# A minibinder against an NAD-dependent epimerase/dehydratase

The target is an NAD-dependent epimerase/dehydratase family protein from Alcaligenaceae, or possibly one domain of it. Its site combines helices, strands and loops, and presents both hydrophobic and charged side chains.

Target sequence: MPAQPLTGILYAGAGDIAKRCYQQLKHLAVPQWALRRNPNPAETDIPAIQADLTQADSLQQLPVCSHVLYTATPSERSEAGYAAVYETGLNNLLNALDLTALQRFVFVSSTAVYRASESWIDERNPTDPAQFNGIALVKAEQLLRERLGDKLVVIRFSGIYGPERLQWLQRLRKPGWVVPSSPGNWANRIHIDDVVQACSLLLQHPHPEALYVGTDDTPLEQIDLYTSLAEYIGITPPQRDDQAPAQGKRFSNQRLKQLGWTPKWPDTLAGYQAILSAL

The starting minibinder has 70 residues: MKFDLLDKYSIDIEENEDYLFIYVYDKEDDLDFDALQDYLAEKLTDYEFYIGPKIDDDGEEFIYIYARRR

Backbone model:
């Protein structure tokens, strides 16, 4: 099927992914908007539509757009917070969009939809989420597939890191932490620059597949990650538990690379080191 | 099993015959670890337990309590 031109982009969610995608795509000279409850021009130059995804009445006059990037995330870690964004907000948005004009909807999902496995996990693996966050995401993906069919592209990112995502490092300064050090307790990460490259690619590529996993090249044992981060910020590393059971996941990024994605930060530790050196 | 010390936090619990996992979302970073250690030592007498930092696949920060039966 020939690609249709990109004639307008709506960002549902105006966080760091959307802001950075806009900076890469604003040169295209097509209309672009972000849905924001409280627009603040000092924070971003994305043209704003004042709206609340959970309030259908606030969405009555959306512009006609060909492409949507959905990055909205819950304001609280609860079943209600996830339902507000991934059930109520999605339904309200889909009901407000001109779906006949829509050509592509890129939904940012998560590798939380997968269960731990000894084998490498890719897009062909079934979803089997253990917790309410992954369950909510699977339901959102199903809803979107039912409503949008071939217009939907889902990308499931592993743990995103970046300059605006470092607050948790201060928690490592507390004494008494213990981290699994037995094999198979993996951490999977992706740098925000590479998330943005993937989202920009999926908004523009003429023939994407329906589903991608986005992660860097270096799944790490959790103990190696936390030990290195402790060294980078000058603290004592966590204590080790060498008898913990293997509960990790490892993800392949090969489908995304085959589309033309090339991570700037393939190595998790190099990516963290670069961020922390710039502070 | 109920953990009264954790009542003010959003928590998640996974359990099988050998292990207990408790995930605690402490957004305000105000959980007293010494009190938690003492509390769990009394509550989980049949377990050897550990408290560790966690970031999930969504980038959400947790404290997890990992316990295995003796």
């Amino acid at each position: 099927m020939p690609a249709q031109p990109l004639t307008g982009i709506l960002y549902a969610g105006a966080g760091d992914i959307a802001k950075r995608c806009y900076q890469q795509l604003k040169h295209l000279a097509v209309p672009q908007w972000a849905l924001r409850r409280n627009p603040n021009p000092a924070e971003t130059d994305i043209p704003a539509i004042q709206a609340d995804l959970t309030q259908a009445d606030s969405l009555q006059q959306l512009p006609v757009c060909s492409h949507v990037l959905y990055t909205a995330t819950p304001s609280e870690r609860s079943e209600a917070g996830y339902a507000a964004v991934y059930e109520t907000g999605l339904n309200n948005l889909l009901n407000a969009l001109d779906l006949t004009a829509l050509q592509r909807f890129v939904f940012v999902s998560s590798t939380a939809v997968y269960r731990a496995s000894e084998s490498w996990i890719d897009e062909r693996n079934p979803t089997d989420p253990a917790q309410f966050n992954g369950i909510a995401l699977v339901k959102a993906e199903q809803l979107l597939r039912e409503r949008l069919g071939d217009k939907l592209v889902v990308i499931r990112f592993s743990g995103i890191y970046g300059p605006e995502r470092l607050q948790w490092l201060q928690r490592l300064r507390k004494p008494g932490w213990v981290v699994p050090s037995s094999p198979g307790n993996w951490a999977n990460r992706i740098h925000i620059d590479d998330v943005v490259q993937a989202c920009s690619l999926l908004l523009q590529h003429p023939h994407p597949e329906a589903l991608y996993v986005g992660t860097d090249d270096t799944p790490l044992e959790q103990i190696d990650l936390y030990t290195s981060l402790a060294e980078y910020i000058g603290i004592t590393p966590p204590q080790r538990d060498d008898q913990a059971p293997a509960q990790g996941k490892r993800f392949s990024n090969q489908r995304l690379k085959q589309l033309g994605w090339t991570p700037k930060w393939p190595d998790t530790l190099a990516g963290y080191q670069a961020i922390l050196s710039a502070l | 099993m109920k953990f009264d010390l954790l009542d003010k936090y959003s928590i998640d619990i996974e359990e099988n015959e050998d292990y207990l996992f408790i995930y605690v979302y402490d957004k305000e970073d105000d959980l007293d670890f010494d009190a938690l250690q003492d509390y769990l030592a009394e509550k989980l007498t049949d377990y050897e337990f550990y408290i560790g930092p966690k970031i999930d696949d969504d980038g959400e920060e947790f404290i997890y309590i990992y316990a295995r039966r003796r």

All structures, and the effect of every mutation, are computed rather than measured. Each trial mutates the running best, initially the starting design, and is compared with it.

The binder's third strand pairs with the target through a backbone hydrogen bond from binder I51 to target V178. An acidic loop follows, reaching toward target S110 and K249, and the fourth strand then runs past target W168 to D241.

## The fourth strand and the acidic loop

Trial 1, Y66Q, is predicted to be deleterious. Binder Y66, on the fourth strand, lies against target D241, A244 and P245. With glutamine there is no reliable model of the complex, but a small polar amide is probably a poor substitute for the ring's broad surface.

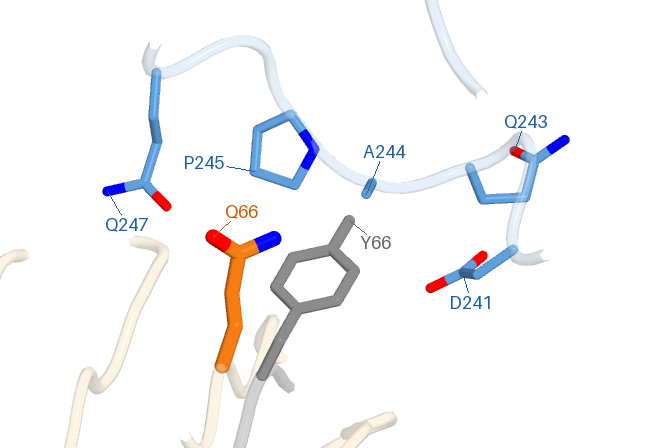
Y66Q near target D241, A244 and P245, with the old side chain gray, the new one orange and target residues blue. Only one of the repeated predictions is pictured each time, with dashes for its possible hydrogen bonds; a bond that most other predictions lack is treated as absent in the text.

In trial 2, D57N/R68N, computed binding goes down. Binder D57 in the acidic loop forms a salt bridge with target K249, while binder R68 on the fourth strand forms one with target D241. Asparagine supplies neither charge. The variant's placement is uncertain, and the two mutations' effects cannot be separated.

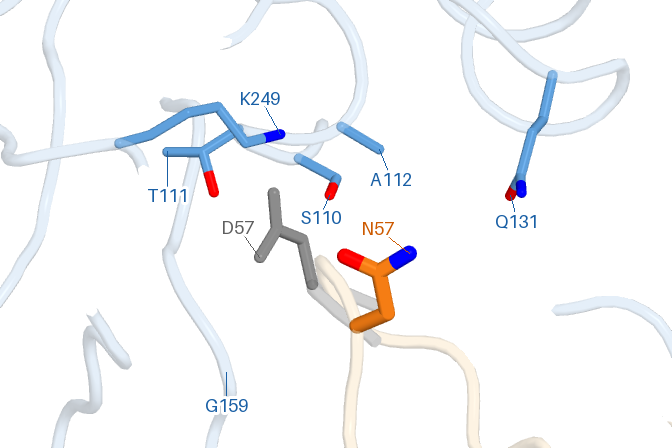
D57N, with the variant laid onto the earlier design's pose, near target S110, T111, A112 and K249.

Trial 3, E61I, is predicted to be neutral and is not kept. Binder E61, on the fourth strand, hydrogen-bonds to the backbone of target W168 and pairs with the charge of target R171. Isoleucine gives up these polar bonds but rests against both residues, so hydrophobic packing may compensate. Contacts also shift around the acidic loop.

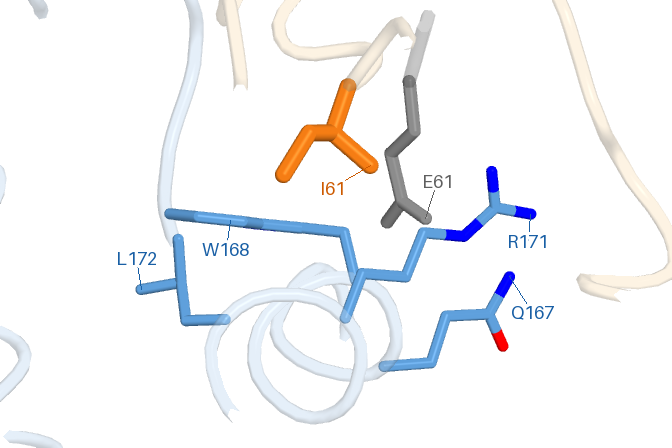
E61I beside target Q167, W168, R171 and L172.

With L31V/D57E in trial 4, computed binding goes down, and no dependable pose emerges. Binder loop residue L31 only grazes target K174. Binder D57, besides its salt bridge, fits against target T111 and A112 and hydrogen-bonds to the A112 backbone. Glutamate keeps the charge but may be too long for this niche, although L31V could also contribute.

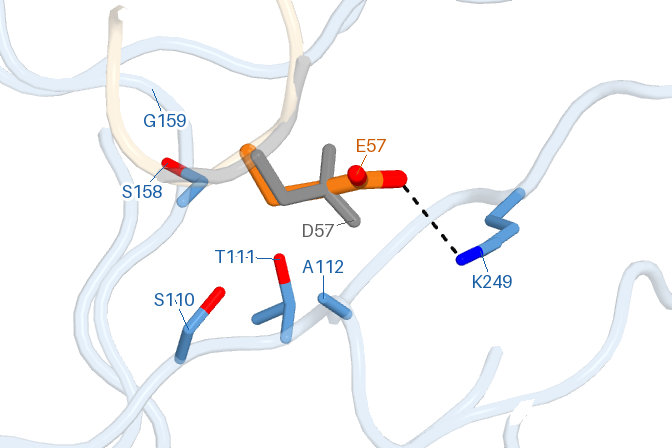
D57E among target S110, T111, A112 and K249.

## The sheet and a neighboring loop

Trial 5, G52A, leaves computed binding about the same and is not carried forward. Binder G52, on the third strand, makes little contact with target W177 and V178. Alanine adds a methyl group that meets target V179, suggesting room for a small side chain but little reward for packing alone.

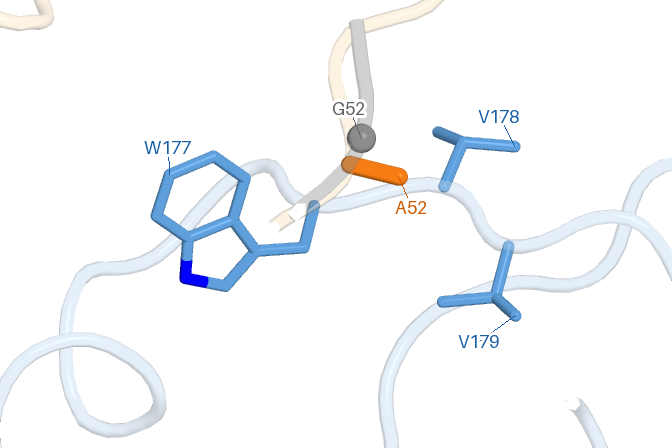
G52A alongside target W177, V178 and V179.

Trial 6, Y25L, is predicted to be strongly deleterious. Binder Y25 sits in a loop against target R77. Aromatic rings can stack with arginine's flat, charged end in a way leucine cannot. That is a plausible explanation, though the variant cannot be placed with confidence.

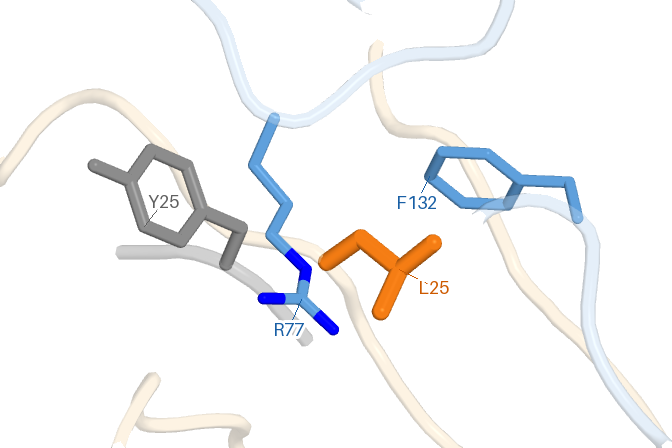
Y25L near target R77 and F132.

Computed binding goes down with Y66K in trial 7. The resulting pose is unreliable, but any attraction between lysine and target D241 apparently fails to replace the ring's packing against target A244 and P245. Both glutamine and lysine thus point to a need for a broad packing surface here.

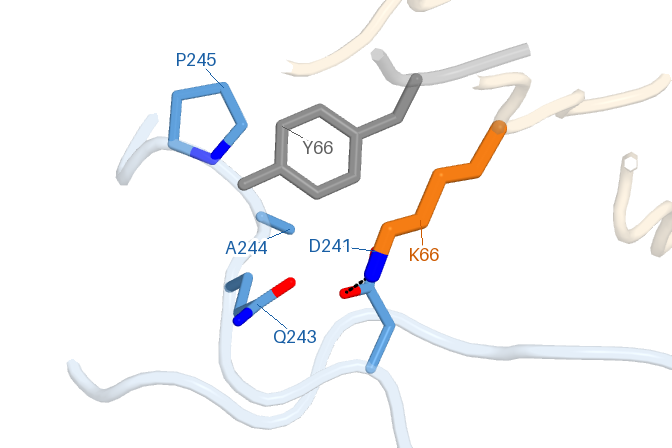
Y66K beside target D241, Q243, A244 and P245.

R68Q, in trial 8, is predicted to be deleterious. Binder R68 touches target Q243 as well as pairing with D241. Glutamine is shorter and uncharged, and the variant has no trustworthy pose. This single mutation isolates R68 as important to the prediction, probably through its salt bridge.

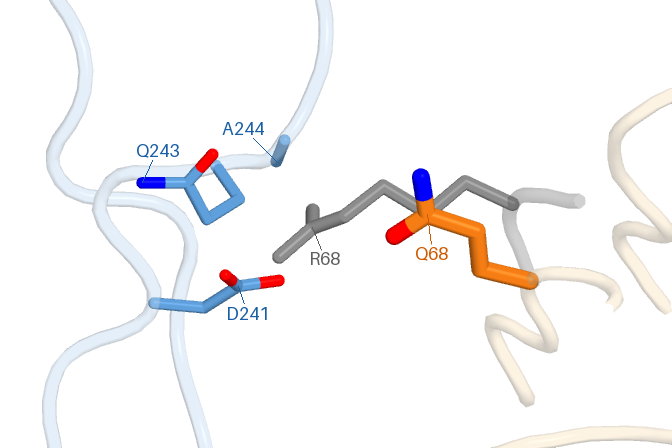
R68Q near target D241, Q243 and A244.

In trial 9, Y50F, computed binding goes up, and the variant becomes the running best. Either ring at this third-strand position contacts target V178 and D241, so the hydroxyl seems dispensable. Elsewhere, binder D29 gains a salt bridge with target R171, while binder Y23 and P53 lose contact with target Q131 and L172, respectively. These changes do not clearly explain the gain.

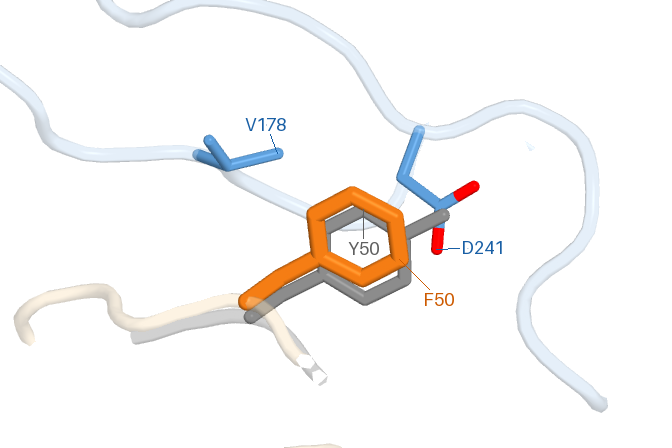
Y50F beside target V178 and D241.

Trial 10 adds Y19R, which is predicted to be deleterious and is dropped. Binder Y19, on the second strand, leans on target P245, and arginine keeps that contact. Aromatic rings pack well against proline, so the flexible, charged replacement may simply fit less well. Binder P53 also exchanges contact with target Y226 for L172.

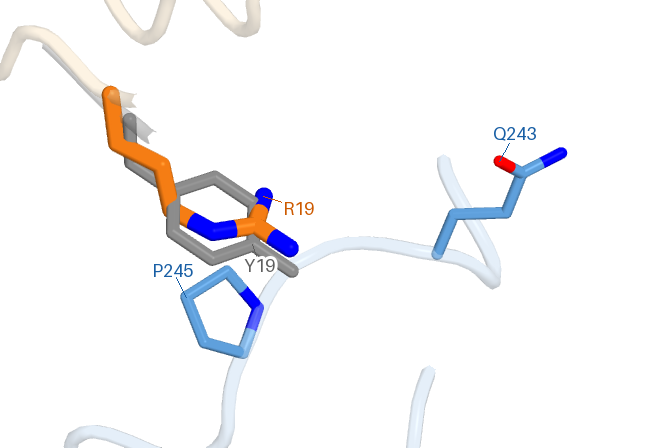
Y19R near target Q243 and P245.

Trial 11, G52S, is predicted to be beneficial and joins Y50F in the running best. Serine makes a hydrogen bond to the backbone of target V178 that glycine lacks. Since alanine is neutral, albeit tested before Y50F, the hydroxyl is the likely source of the gain. Binder K54 and R68 also gain contacts with target Q222 and Q243, respectively, while binder Y64 loses those with target P180 and Q247.

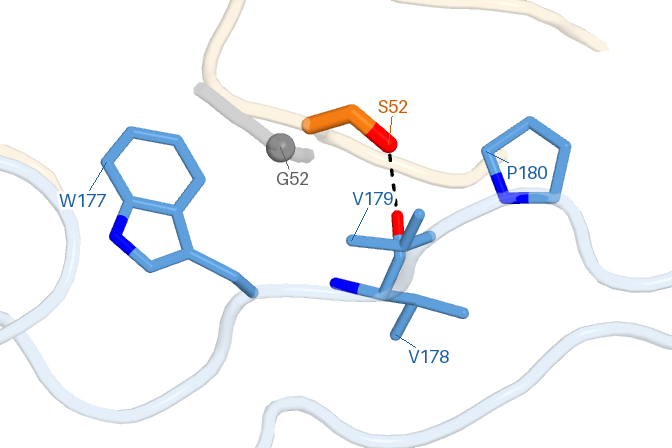
G52S alongside target W177, V178, V179 and P180.

With Y19W/I51L in trial 12, computed binding is essentially unchanged, and neither mutation is kept. Binder W19 still meets target P245 but lacks tyrosine's hydrogen bond to the target Q243 backbone. Binder L51 preserves both the strand pairing and the packing against target W177. Binder F50 loses its packing and R68 its salt bridge, so the contacts do not readily explain the neutral result.

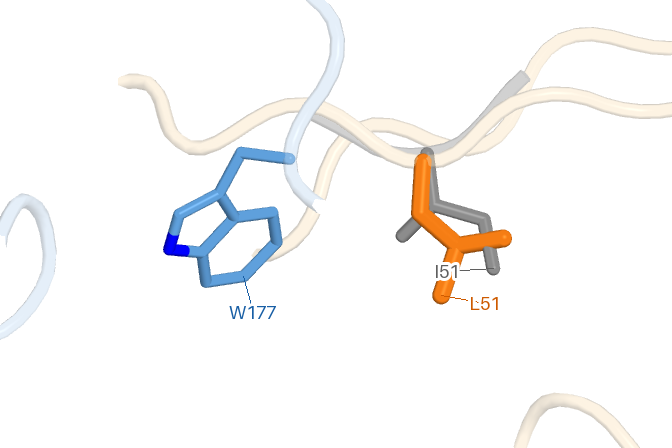
I51L beside target W177.

## The third strand and the acidic loop

Trial 13, I55V/D58L, sends computed binding down. On the third strand, binder V55 retains isoleucine's contact with target W168 and adds one with R189. In the loop, binder D58 hydrogen-bonds to target Y82, S110 and N133. Leucine's side chain cannot make these bonds and instead lies against target T73 and P74, while contacts rearrange elsewhere. Losing the polar network is a likely cost, but this trial alone cannot assign it.

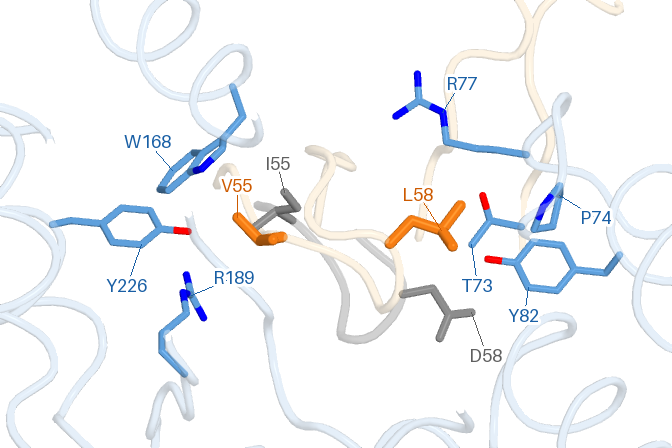
I55V/D58L with target T73, P74, Y82, W168 and R189.

In trial 14, P53A, computed binding goes down sharply. Binder P53, on the third strand, nestles against target W177 and Y226, and its backbone hydrogen-bonds to Y226. Alanine retains only the W177 contact. Proline probably both fills the space beside these aromatic residues and holds the backbone in a suitable shape.

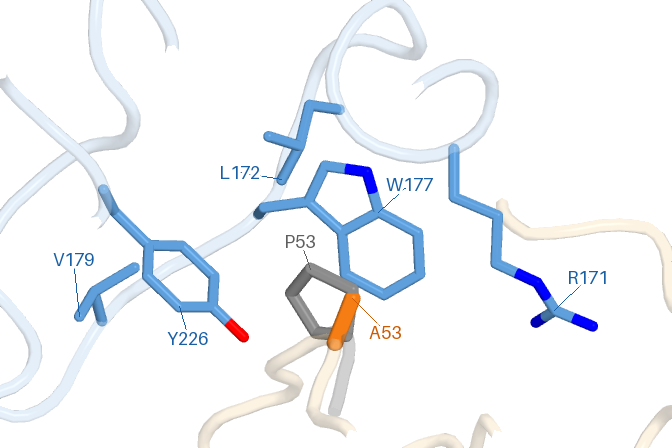
P53A among target L172, W177 and Y226.

Trial 15, I55V/D58E, is predicted to be beneficial, and both mutations are kept. Binder V55 still touches target W168. Binder E58 loses aspartate's hydrogen bond to target S110 but keeps those to Y82 and N133, and adds packing against Y82. This variant differs from trial 13 only at position 58, so glutamate is favored over leucine there. Whether V55 itself helps remains unresolved.

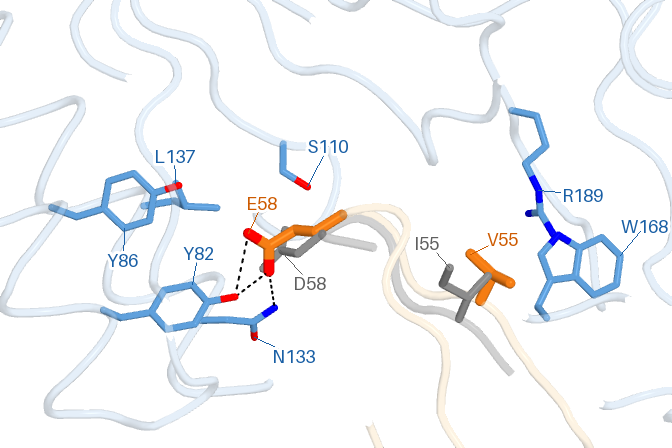
I55V/D58E with target Y82, S110, N133 and W168.

## The interface as a whole

The overall best design carries Y50F/G52S/I55V/D58E. Its modelled interface is confident, and its computed binding is far above that of the start.

Its sequence is: MKFDLLDKYSIDIEENEDYLFIYVYDKEDDLDFDALQDYLAEKLTDYEFFISPKVDDEGEEFIYIYARRR

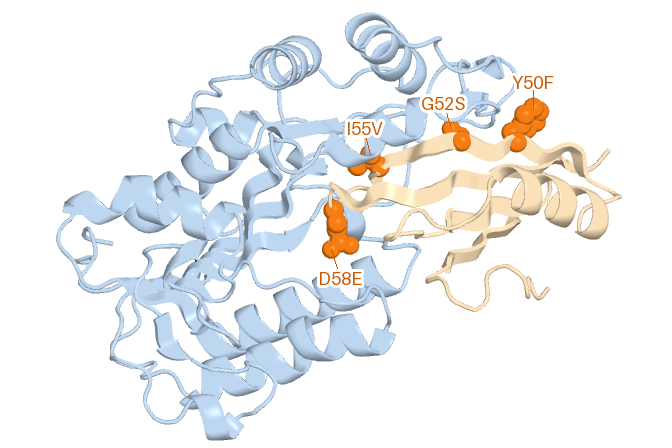
The whole final complex, with the target pale blue, the binder pale orange and side chains that differ from the start as orange spheres.

Along the binder's third strand, the predictions favor phenylalanine at 50, a small hydrogen-bonding side chain at 52 facing the target V178 backbone, and especially proline at 53 against target W177 and Y226. In the acidic loop, where the evidence comes from paired mutations, they favor aspartate at 57 near target K249 and a carboxylate at 58 reaching target Y82 and N133, best as glutamate together with V55.

Around this core, they favor aromatic rings at binder 25, against target R77, and at 19 and 66, against target P245, plus arginine at 68 near target D241. Binder position 61 accepts glutamate or isoleucine. The changes to avoid are trading those rings for aliphatic or flexible polar side chains, replacing P53 with alanine, and removing the charge at 58, 68 or probably 57.